Engineer: How does an antibody grip a mostly helical surface where lysines, arginines and a glutamate sit among aromatic rings and small nonpolar side chains? Covering a charge costs it water, and something has to repay that cost. Our target is an XRE family transcriptional regulator from Actinomycetes, and our binder is an antibody Fv.

Target sequence: MTEKVFLTSDLARAARAFTKVSAATIAKKAGVTREQVKEFERGRGNLSDDEKSRVRASLEFYGALFIPEDDLAGYGVRRRYTREKLMRLNDWEDEGGYS

Starting design: VH: QVQLVQSGAEVKKPGASVKVSCKASGYDITLFAVEWVRQAPRQGLEWMGEIFNTEDLTRLNQKFKDRVTMTRDTSTSTVYMELSSLRSEDTAVYYCARDSPFIPMDYWGQGTLVTVSS VL: DIVMTQTPLSLSVTPGQPASISCRSSQSLLREDGINDVYWYLHKPGQPPQLLIYEASNRFSGVPDRFSGSGSGTDFTLKISRVEAEDVGVYYCMQNLQFPYTFGGGTKVEIK

Modelled complex:
């Protein structure tokens, strides 16, 4: 049985905000269209389970860290890089835009 | 220092499979993707596919999708590419390359020669 | 698939002289955010390929400033202002805009 990828519209919006990366950039790495990403973020698109997995992986690639639900809290997202790591990775200081 | 070290050269017969390893050091393997590229003798570079190191998801060149499997073992910081049903035209040097955010294929492994002959 | 066409196929250059390599794509490589998704690699004999230029015009870390990239849309150029012996090898352009990622056919640079 293939494990189902957990990604909701609001988690995707939050994750992309943390990455500061455009929907087009996320879509390219995920192998979907920019419109598919934007519509999913608005709560409207039809992403398949495979497409959700790819969008989630793309968001993680660009710096989101998804946190699974536990006994105390629901599913969440945080920045993958600490402030210290971000200072050491200054090559991404002028990352591509977001929209 | 970023370094990708690949397994050694292999000689295979047509119809066999080969599994090439790519061990990463000097960075957090869970933050980067790995690309696989090959070069046949006297030919250019050909992209085979990628594996996302955070989700074990793959994107494969359609030319190879039925014959290529990519996996990883995060405990050993190693990515694997397995090519099955080998043919003589699969004789090539196979490279792994790190795919960082915004900069694709920034660091490459040393290459693994796979020779397919009867 | 996006076809990447490089010219010339080979160059023989007197040391200290400039070199110019062209890469032409079958469709525009300009992203919606205005970035050209083109990369240049050098494959020296006996070494793995190494990245020289990313996003059409940015030099990668450690790449000498005699290397520069330019172009937009479908036409891209790699220039070496003064070719040195260590620059010998095969140069490749690559597009990262869509799958499958594709490389140009290569340009061999040799010293006269």
């Amino acid at each position: 049985m293939t494990e189902k990828v957990f990604l909701t519209s609001d988690l995707a919006r939050a994750a992309r905000a943390f990455t500061k990366v455009s929907a087009a950039t996320i879509a390219k790495k995920a192998g979907v269209t920019r419109e598919q990403v934007k519509e999913f973020e608005r709560g409207r698109g039809n992403l398949s389970d495979d497409e959700k997995s790819r969008v989630r992986a793309s968001l993680e690639f660009y710096g989101a860290l998804f946190i699974p639900e536990d006994d105390l809290a629901g599913y969440g997202v945080r920045r993958r890089y600490t402030r210290e790591k971000l200072m050491r990775l200054n090559d991404w200081e002028d990352e591509g835009g977001y929209s | 220092q970023v370094q990708l070290v690949q397994s050694g050269a292999e000689v295979k017969k047509p119809g066999a499979s080969v599994k090439v390893s790519c061990k990463a050091s000097g960075y957090d393997i869970t933050l980067f993707a790995v690309e696989w590229v090959r070069q046949a003798p006297r030919q250019g570079l050909e992209w085979m596919g990628e594996i996302f190191n955070t989700e074990d998801l793959t994107r494969l060149n359609q030319k190879f999708k039925d014959r290529v499997t990519m996996t990883r073992d995060t405990s050993t910081s190693t990515v694997y590419m397995e090519l099955s049903s080998l043919r003589s035209e699969d004789t090539a040097v196979y490279y792994c390359a790190r795919d960082s955010p915004f900069i694709p294929m920034d660091y490459w492994g040393q290459g693994t020669l796979v020779t397919v002959s009867s | 698939d996006i076809v990447m066409t490089q010219t010339p196929l080979s160059l023989s250059v007197t040391p200290g002289q400039p070199a110019s390599i062209s890469c032409r794509s079958s469709q525009s490589l300009l992203r919606e955010d205005g970035i050209n998704d083109v990369y240049w690699y050098l494959h020296k004999p006996g070494q793995p390929p190494q990245l020289l230029i990313y996003e059409a015009s940015n030099r990668f870390s450690g790449v000498p400033d005699r290397f520069s990239g330019s172009g937009s849309g479908t036409d891209f150029t790699l220039k070496i202002s003064r070719v040195e012996a260590e620059d010998v090898g095969v140069y490749y352009c690559m597009q990262n805009l869509q799958f499958p990622y594709t490389f140009g056919g290569g340009t061999k640079v040799e010293i006269k």

Analyst: Every structure and outcome here is a computed prediction, untested by experiment. Numbering runs sequentially along each chain. Binder residues carry VH or VL, and all others are the target's.

Engineer: VH Thr54 hydrogen-bonds to target Glu60, and VL Asp37 forms a salt bridge with Lys28. With VH Thr54 to Val and VL Asp37 to Tyr, does the binder hold on any differently?

Analyst: Yes, it is predicted to lose hold, so the start remains the working design. The mutant has no reliable pose. Each edit removes a polar partner, and either could be responsible.

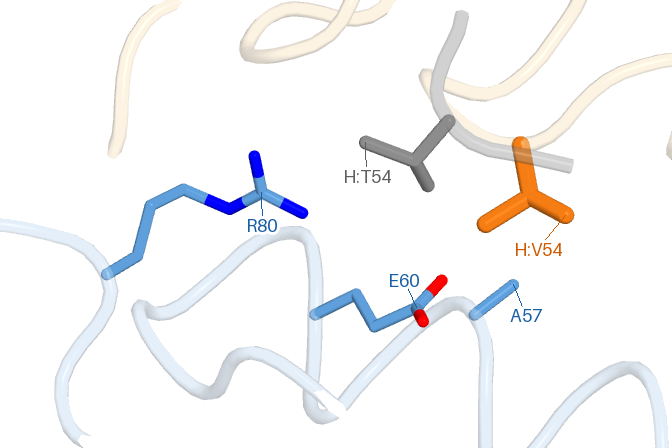
VH Thr54 to Val, overlaid on the earlier pose, with the old side chain gray, the new one orange, and target Ala57, Glu60 and Arg80 blue. Here and below, any dashes link polar atoms that lie close in one sampled model; the description keeps to bonds found in a majority of the models.

Engineer: VH Leu31 rests against Arg80 and Tyr81. VH Arg59 hydrogen-bonds to the Ala30 backbone, near positive Arg54. Are VH Leu31 to Tyr and VH Arg59 to Ile bad news for binding?

Analyst: No, the prediction is neutral, and neither is kept. The tyrosine also reaches Lys85, the isoleucine meets Arg54, and VL gains contacts with target Glu93 and Tyr98. The lost hydrogen bond may offset these gains.

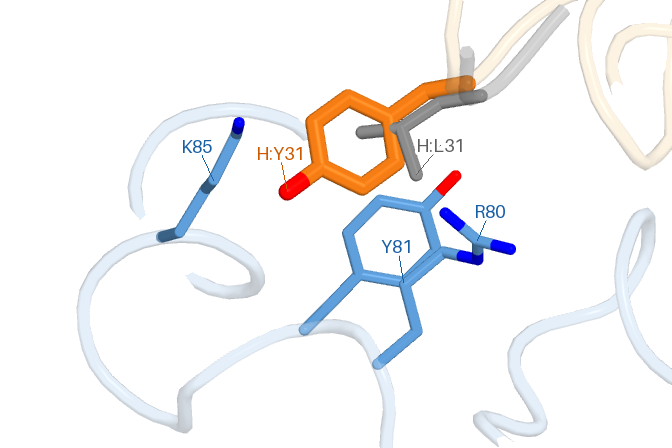
VH Leu31 to Tyr, with target Arg80, Tyr81 and Lys85.

Engineer: VH Leu57 lies against Arg54. Suppose we introduce VH Leu57 to Val. What happens?

Analyst: Little change in binding is expected, so leucine stays. Valine keeps that contact and adds Ala57, suggesting that either aliphatic side chain serves here.

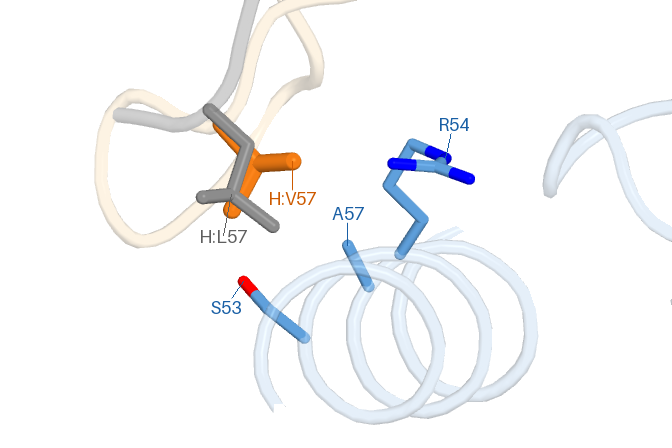
VH Leu57 to Val, with target Ser53, Arg54 and Ala57.

Engineer: VH Ala33 touches Phe61, while VH Phe102 touches Val21 and Tyr62. Do VH Ala33 to Phe and VH Phe102 to His change the hold?

Analyst: Yes, the modelled hold is better, and both enter the working design. In a shifted pose, VH Phe33 spans Lys29 and Phe61, the histidine keeps only Tyr62, and VL Tyr101 hydrogen-bonds to Lys29. VH Phe52 leaves Lys29, and VH Glu55 loses its bridge to Arg56. The new phenyl ring plausibly fills space that alanine leaves empty, though this mutant cannot separate the edits.

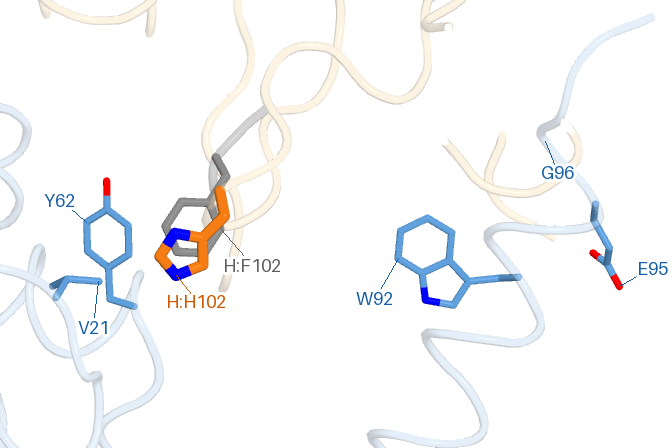
VH Phe102 to His, with target Val21, Tyr62 and Trp92.

Engineer: VL Glu32 lies against Arg34 and forms a salt bridge with it. Is VL Glu32 to Tyr bad news?

Analyst: Yes, predicted binding suffers badly, so glutamate stays. No dependable pose emerges. Lost charge or added bulk could be the cause, but there are no contacts to settle it.

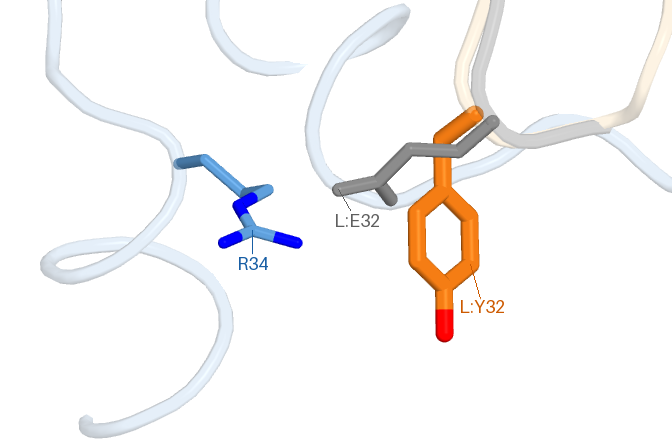
VL Glu32 to Tyr, overlaid on the earlier pose, with target Arg34.

Engineer: VH Leu31 now touches Arg80, and VH Thr54 has no lasting partner. Suppose we make VH Leu31 to Phe and VH Thr54 to Leu?

Analyst: Binding is expected to improve, and both carry forward. The ring keeps Arg80, and the leucine lies against Glu60. As the pose shifts, VH Phe52 and VH Glu55 also meet Glu60, and the latter regains Arg56, while VL Asn96 and VL Phe99 let go of Lys28. Broader packing around Glu60 may explain the gain, but the credit belongs to the pair.

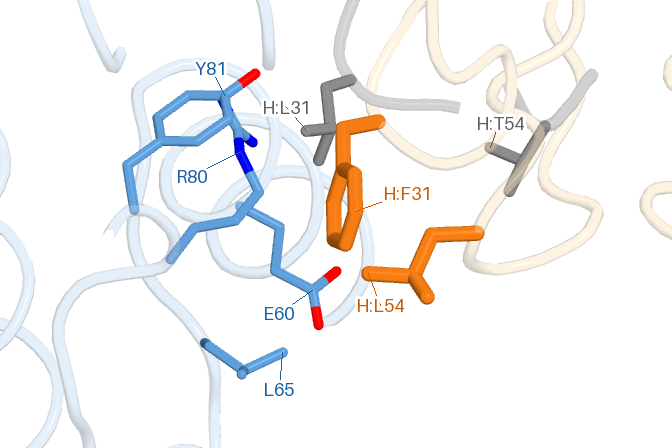
VH Leu31 to Phe and VH Thr54 to Leu, with target Glu60, Leu65, Arg80 and Tyr81.

Engineer: VH Arg59 bonds to the Ala30 backbone and leans on Arg54, and VL Asp37 pairs with Lys28. Is the hold different with VH Arg59 to Gln and VL Asp37 to Glu?

Analyst: Not really; it is predicted to be much the same, and neither is adopted. Glutamine only grazes Arg54, glutamate keeps the salt bridge, and a shifted pose adds VL contacts with target Ser22, Thr25 and Lys28. Relief from repulsion may balance the arginine's lost contacts.

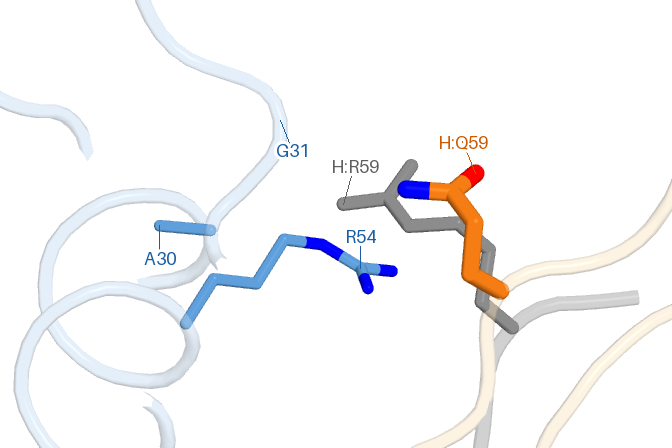
VH Arg59 to Gln, with target Ala30, Gly31 and Arg54.

Engineer: VH Thr58 makes a backbone hydrogen bond to Arg54. Does VH Thr58 to Ala hurt?

Analyst: No, the computed effect is neutral, and threonine stays. The bond survives, presumably because it needs only the main chain. VL Asp37 loses its packing against Lys28 at no apparent cost.

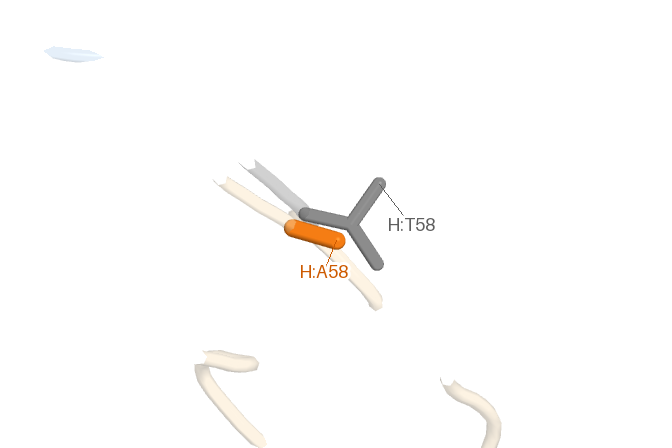
VH Thr58 to Ala, with no target residue near enough to draw.

Engineer: Neither VH Tyr27 nor VH Arg98 steadily touches the target. What would follow from VH Tyr27 to Leu and VH Arg98 to Glu?

Analyst: Predicted binding weakens greatly, and both are dropped. The replacements make no steady contact either, so the interface doesn't explain it. One or both original residues may support the shape of the binding loops.

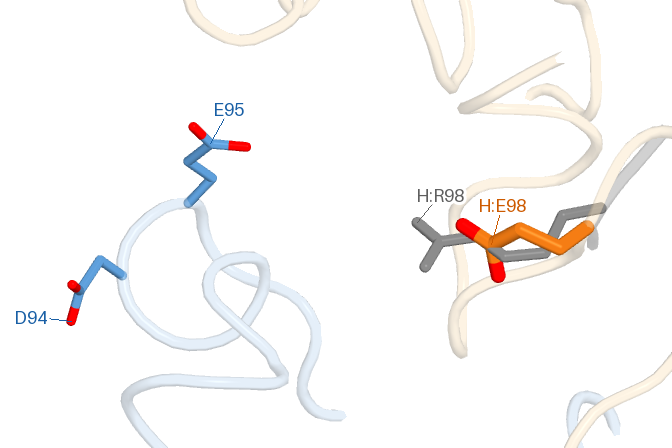
VH Arg98 to Glu, with target Asp94 and Glu95.

Engineer: VH Glu55 bridges to Arg56 but also presses against negative Glu60. If we swap in VH Glu55 to Ser, does the grip change?

Analyst: Yes, the modelled grip is better, and serine joins the working design. It merely brushes Ala57. Removing an acid from beside another acid apparently outweighs losing a salt bridge.

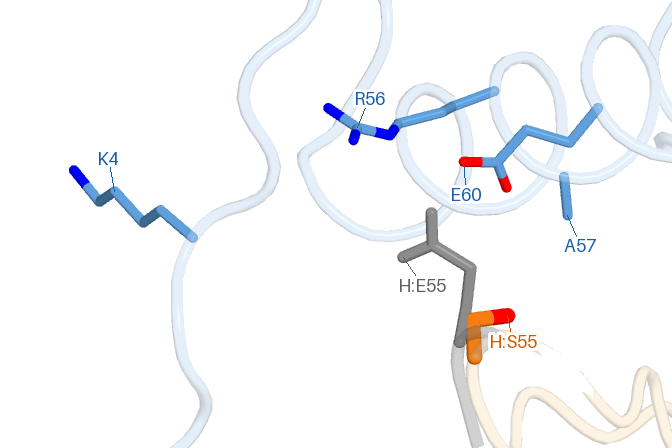
VH Glu55 to Ser, with target Arg56, Ala57 and Glu60.

Engineer: VH Gly26 has no stable target contact, and VL Leu97 only grazes Lys28. Are VH Gly26 to Leu and VL Leu97 to Gly bad news?

Analyst: No, predicted binding stays level, and neither is kept. Both positions remain peripheral, which may be why. Hydrogen bonds appear from VL Arg31 to Thr25 and from VL Tyr101 to Lys29, without a net benefit.

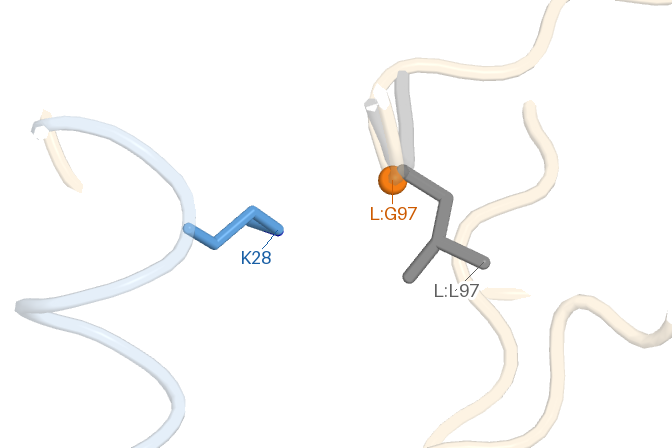
VL Leu97 to Gly, with target Lys28.

Engineer: VH Phe33 sits against Lys29 and Phe61. Suppose we revert VH Phe33 to Ala?

Analyst: Binding is expected to weaken sharply, so the ring stays. Alanine keeps only Phe61, and the pose moves. Despite new contacts at Arg80 and Tyr81, VH Phe31 loses Leu65, and VH Phe52 loses Glu60 and Phe61. This isolated edit suggests that the ring both covers the lysine and seats its neighbours.

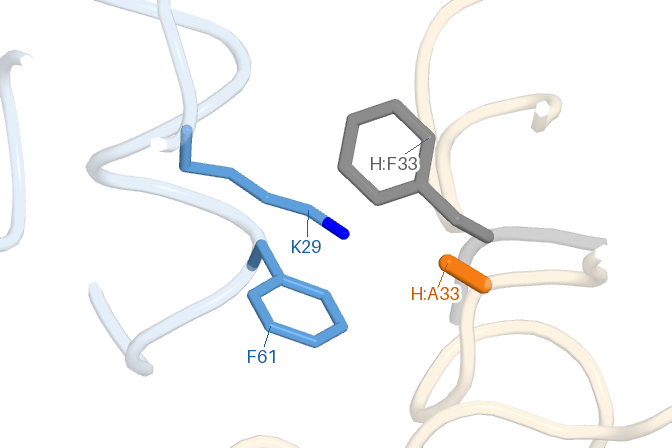
VH Phe33 to Ala, with target Lys29 and Phe61.

Engineer: VH Phe31 covers Leu65 and Arg80, and VH Phe33 covers Lys29 and Phe61. Do VH Phe31 to Asn and VH Phe33 to Met alter the hold?

Analyst: Yes, the computed hold loosens, and both rings stay. Asparagine hydrogen-bonds to Arg80 and Tyr81 but misses Leu65, while methionine keeps both partners. The pose shifts, again pulling VH Phe52 off Glu60 and Phe61. New hydrogen bonds seem not to repay the lost packing, though either edit could drive this.

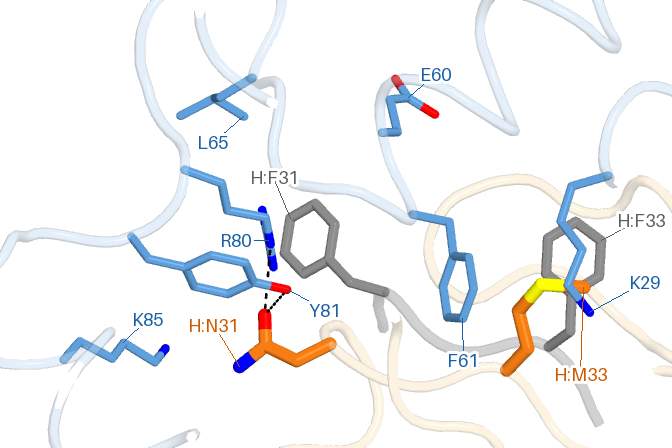
VH Phe31 to Asn and VH Phe33 to Met, with target Lys29, Phe61, Leu65, Arg80 and Tyr81.

Engineer: VH Phe52 lies across Ala57, Glu60 and Phe61. Is VH Phe52 to Leu bad for binding?

Analyst: Yes, predicted binding suffers heavily, and phenylalanine remains. Leucine reaches only Ala57. The altered pose also breaks hydrogen bonds to Arg54 and Ala30 and the Leu65 contact. Being nonpolar seems insufficient here; a broad, flat ring probably fits this helix better.

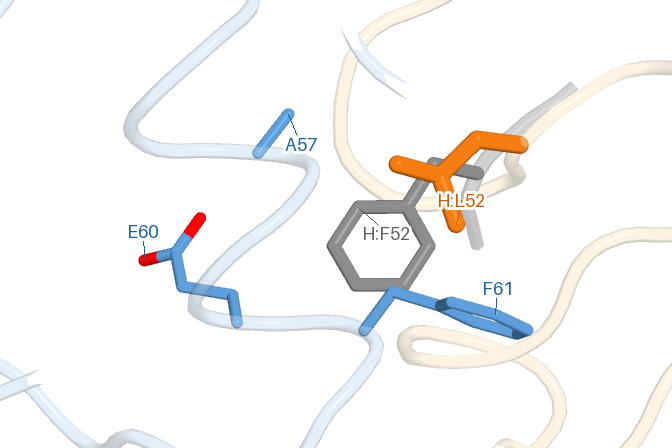
VH Phe52 to Leu, with target Ala57, Glu60 and Phe61.

Engineer: VL Arg31 sits near the like charge of Lys28, and VL Asp33 skims Ser22 and Thr25. Suppose we introduce VL Arg31 to Phe and VL Asp33 to Glu?

Analyst: Modelled binding improves, and both join the working design. The ring lies over Ala24, Thr25 and Lys28, while the new glutamate has no steady partner. In the shifted pose, VL Glu32 trades its Arg34 bridge for a hydrogen bond to Ser22, VL Tyr101 bonds to Lys29, and VL Asn96 loses its bond to Lys28. Replacing repulsion with packing is a plausible reason, although the edits are not separated.

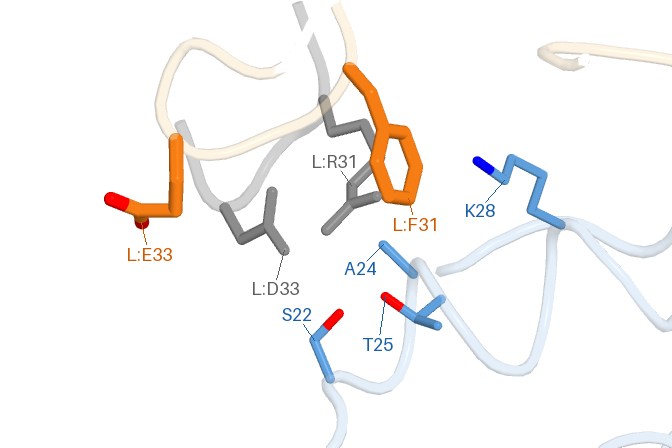
VL Arg31 to Phe and VL Asp33 to Glu, with target Ser22, Ala24, Thr25 and Lys28.

Engineer: VH Ser100 just brushes Phe61, and VL Asp37 both lies against Lys28 and bridges to it. Do VH Ser100 to Asp and VL Asp37 to Glu change the hold?

Analyst: Not really; the prediction is about the same, so neither is kept. The aspartate still just brushes Phe61, the glutamate keeps the bridge without the packing, and VH His102 loses Tyr62. Either acid seems to suit Lys28.

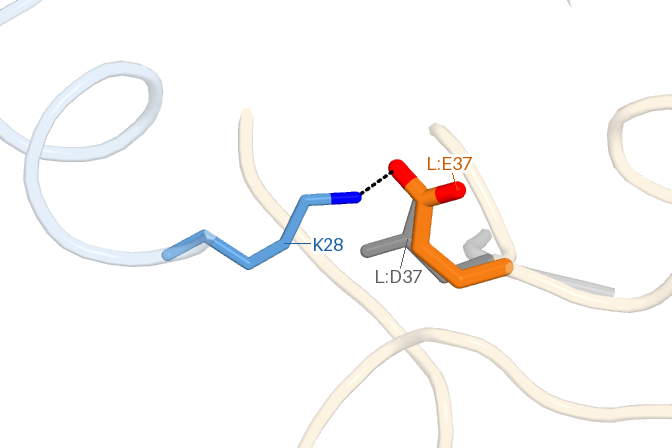
VL Asp37 to Glu, with target Lys28.

Engineer: Which design comes out best overall?

Analyst: The working design carrying VH Phe31, VH Phe33, VH Leu54, VH Ser55, VH His102, VL Phe31 and VL Glu33. It is predicted to bind far better than the start, with a confidently modelled interface.

Final design: VH: QVQLVQSGAEVKKPGASVKVSCKASGYDITFFFVEWVRQAPRQGLEWMGEIFNLSDLTRLNQKFKDRVTMTRDTSTSTVYMELSSLRSEDTAVYYCARDSPHIPMDYWGQGTLVTVSS VL: DIVMTQTPLSLSVTPGQPASISCRSSQSLLFEEGINDVYWYLHKPGQPPQLLIYEASNRFSGVPDRFSGSGSGTDFTLKISRVEAEDVGVYYCMQNLQFPYTFGGGTKVEIK

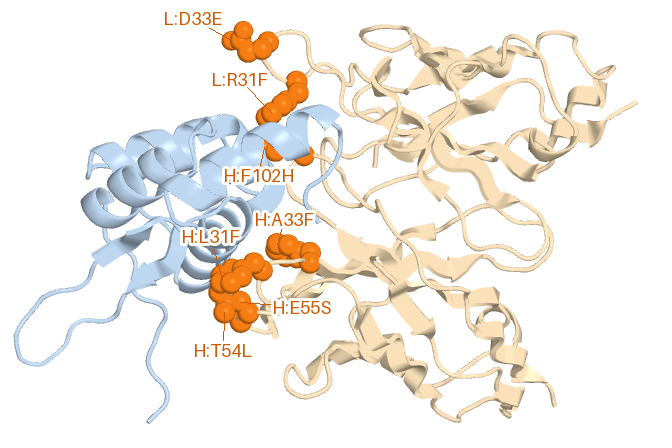
The whole final complex, with the target pale blue, the binder pale orange, and side chains that differ from the start as orange spheres.

Engineer: So what does this target want from a binder?

Analyst: The predictions favor aromatic packing alongside acids that meet its lysines. The clearest cases are VH Phe33 over Lys29 and Phe61, and VH Phe52 over Ala57, Glu60 and Phe61. Paired edits also support VH Phe31 at Leu65 and Arg80, VH Leu54 at Glu60, and VL Phe31 at Lys28. VH Glu35, VH Glu50 and VH Asp99 all bridge to Lys29, though no mutant tests them, and an acid at VL position 37 pairs with Lys28.

They also favor a small neutral residue over an acid at VH position 55, beside Glu60. They argue against shrinking the central rings, replacing VL Glu32 with tyrosine, or making VH Tyr27 to Leu and VH Arg98 to Glu together, even though neither of those two residues steadily touches the target.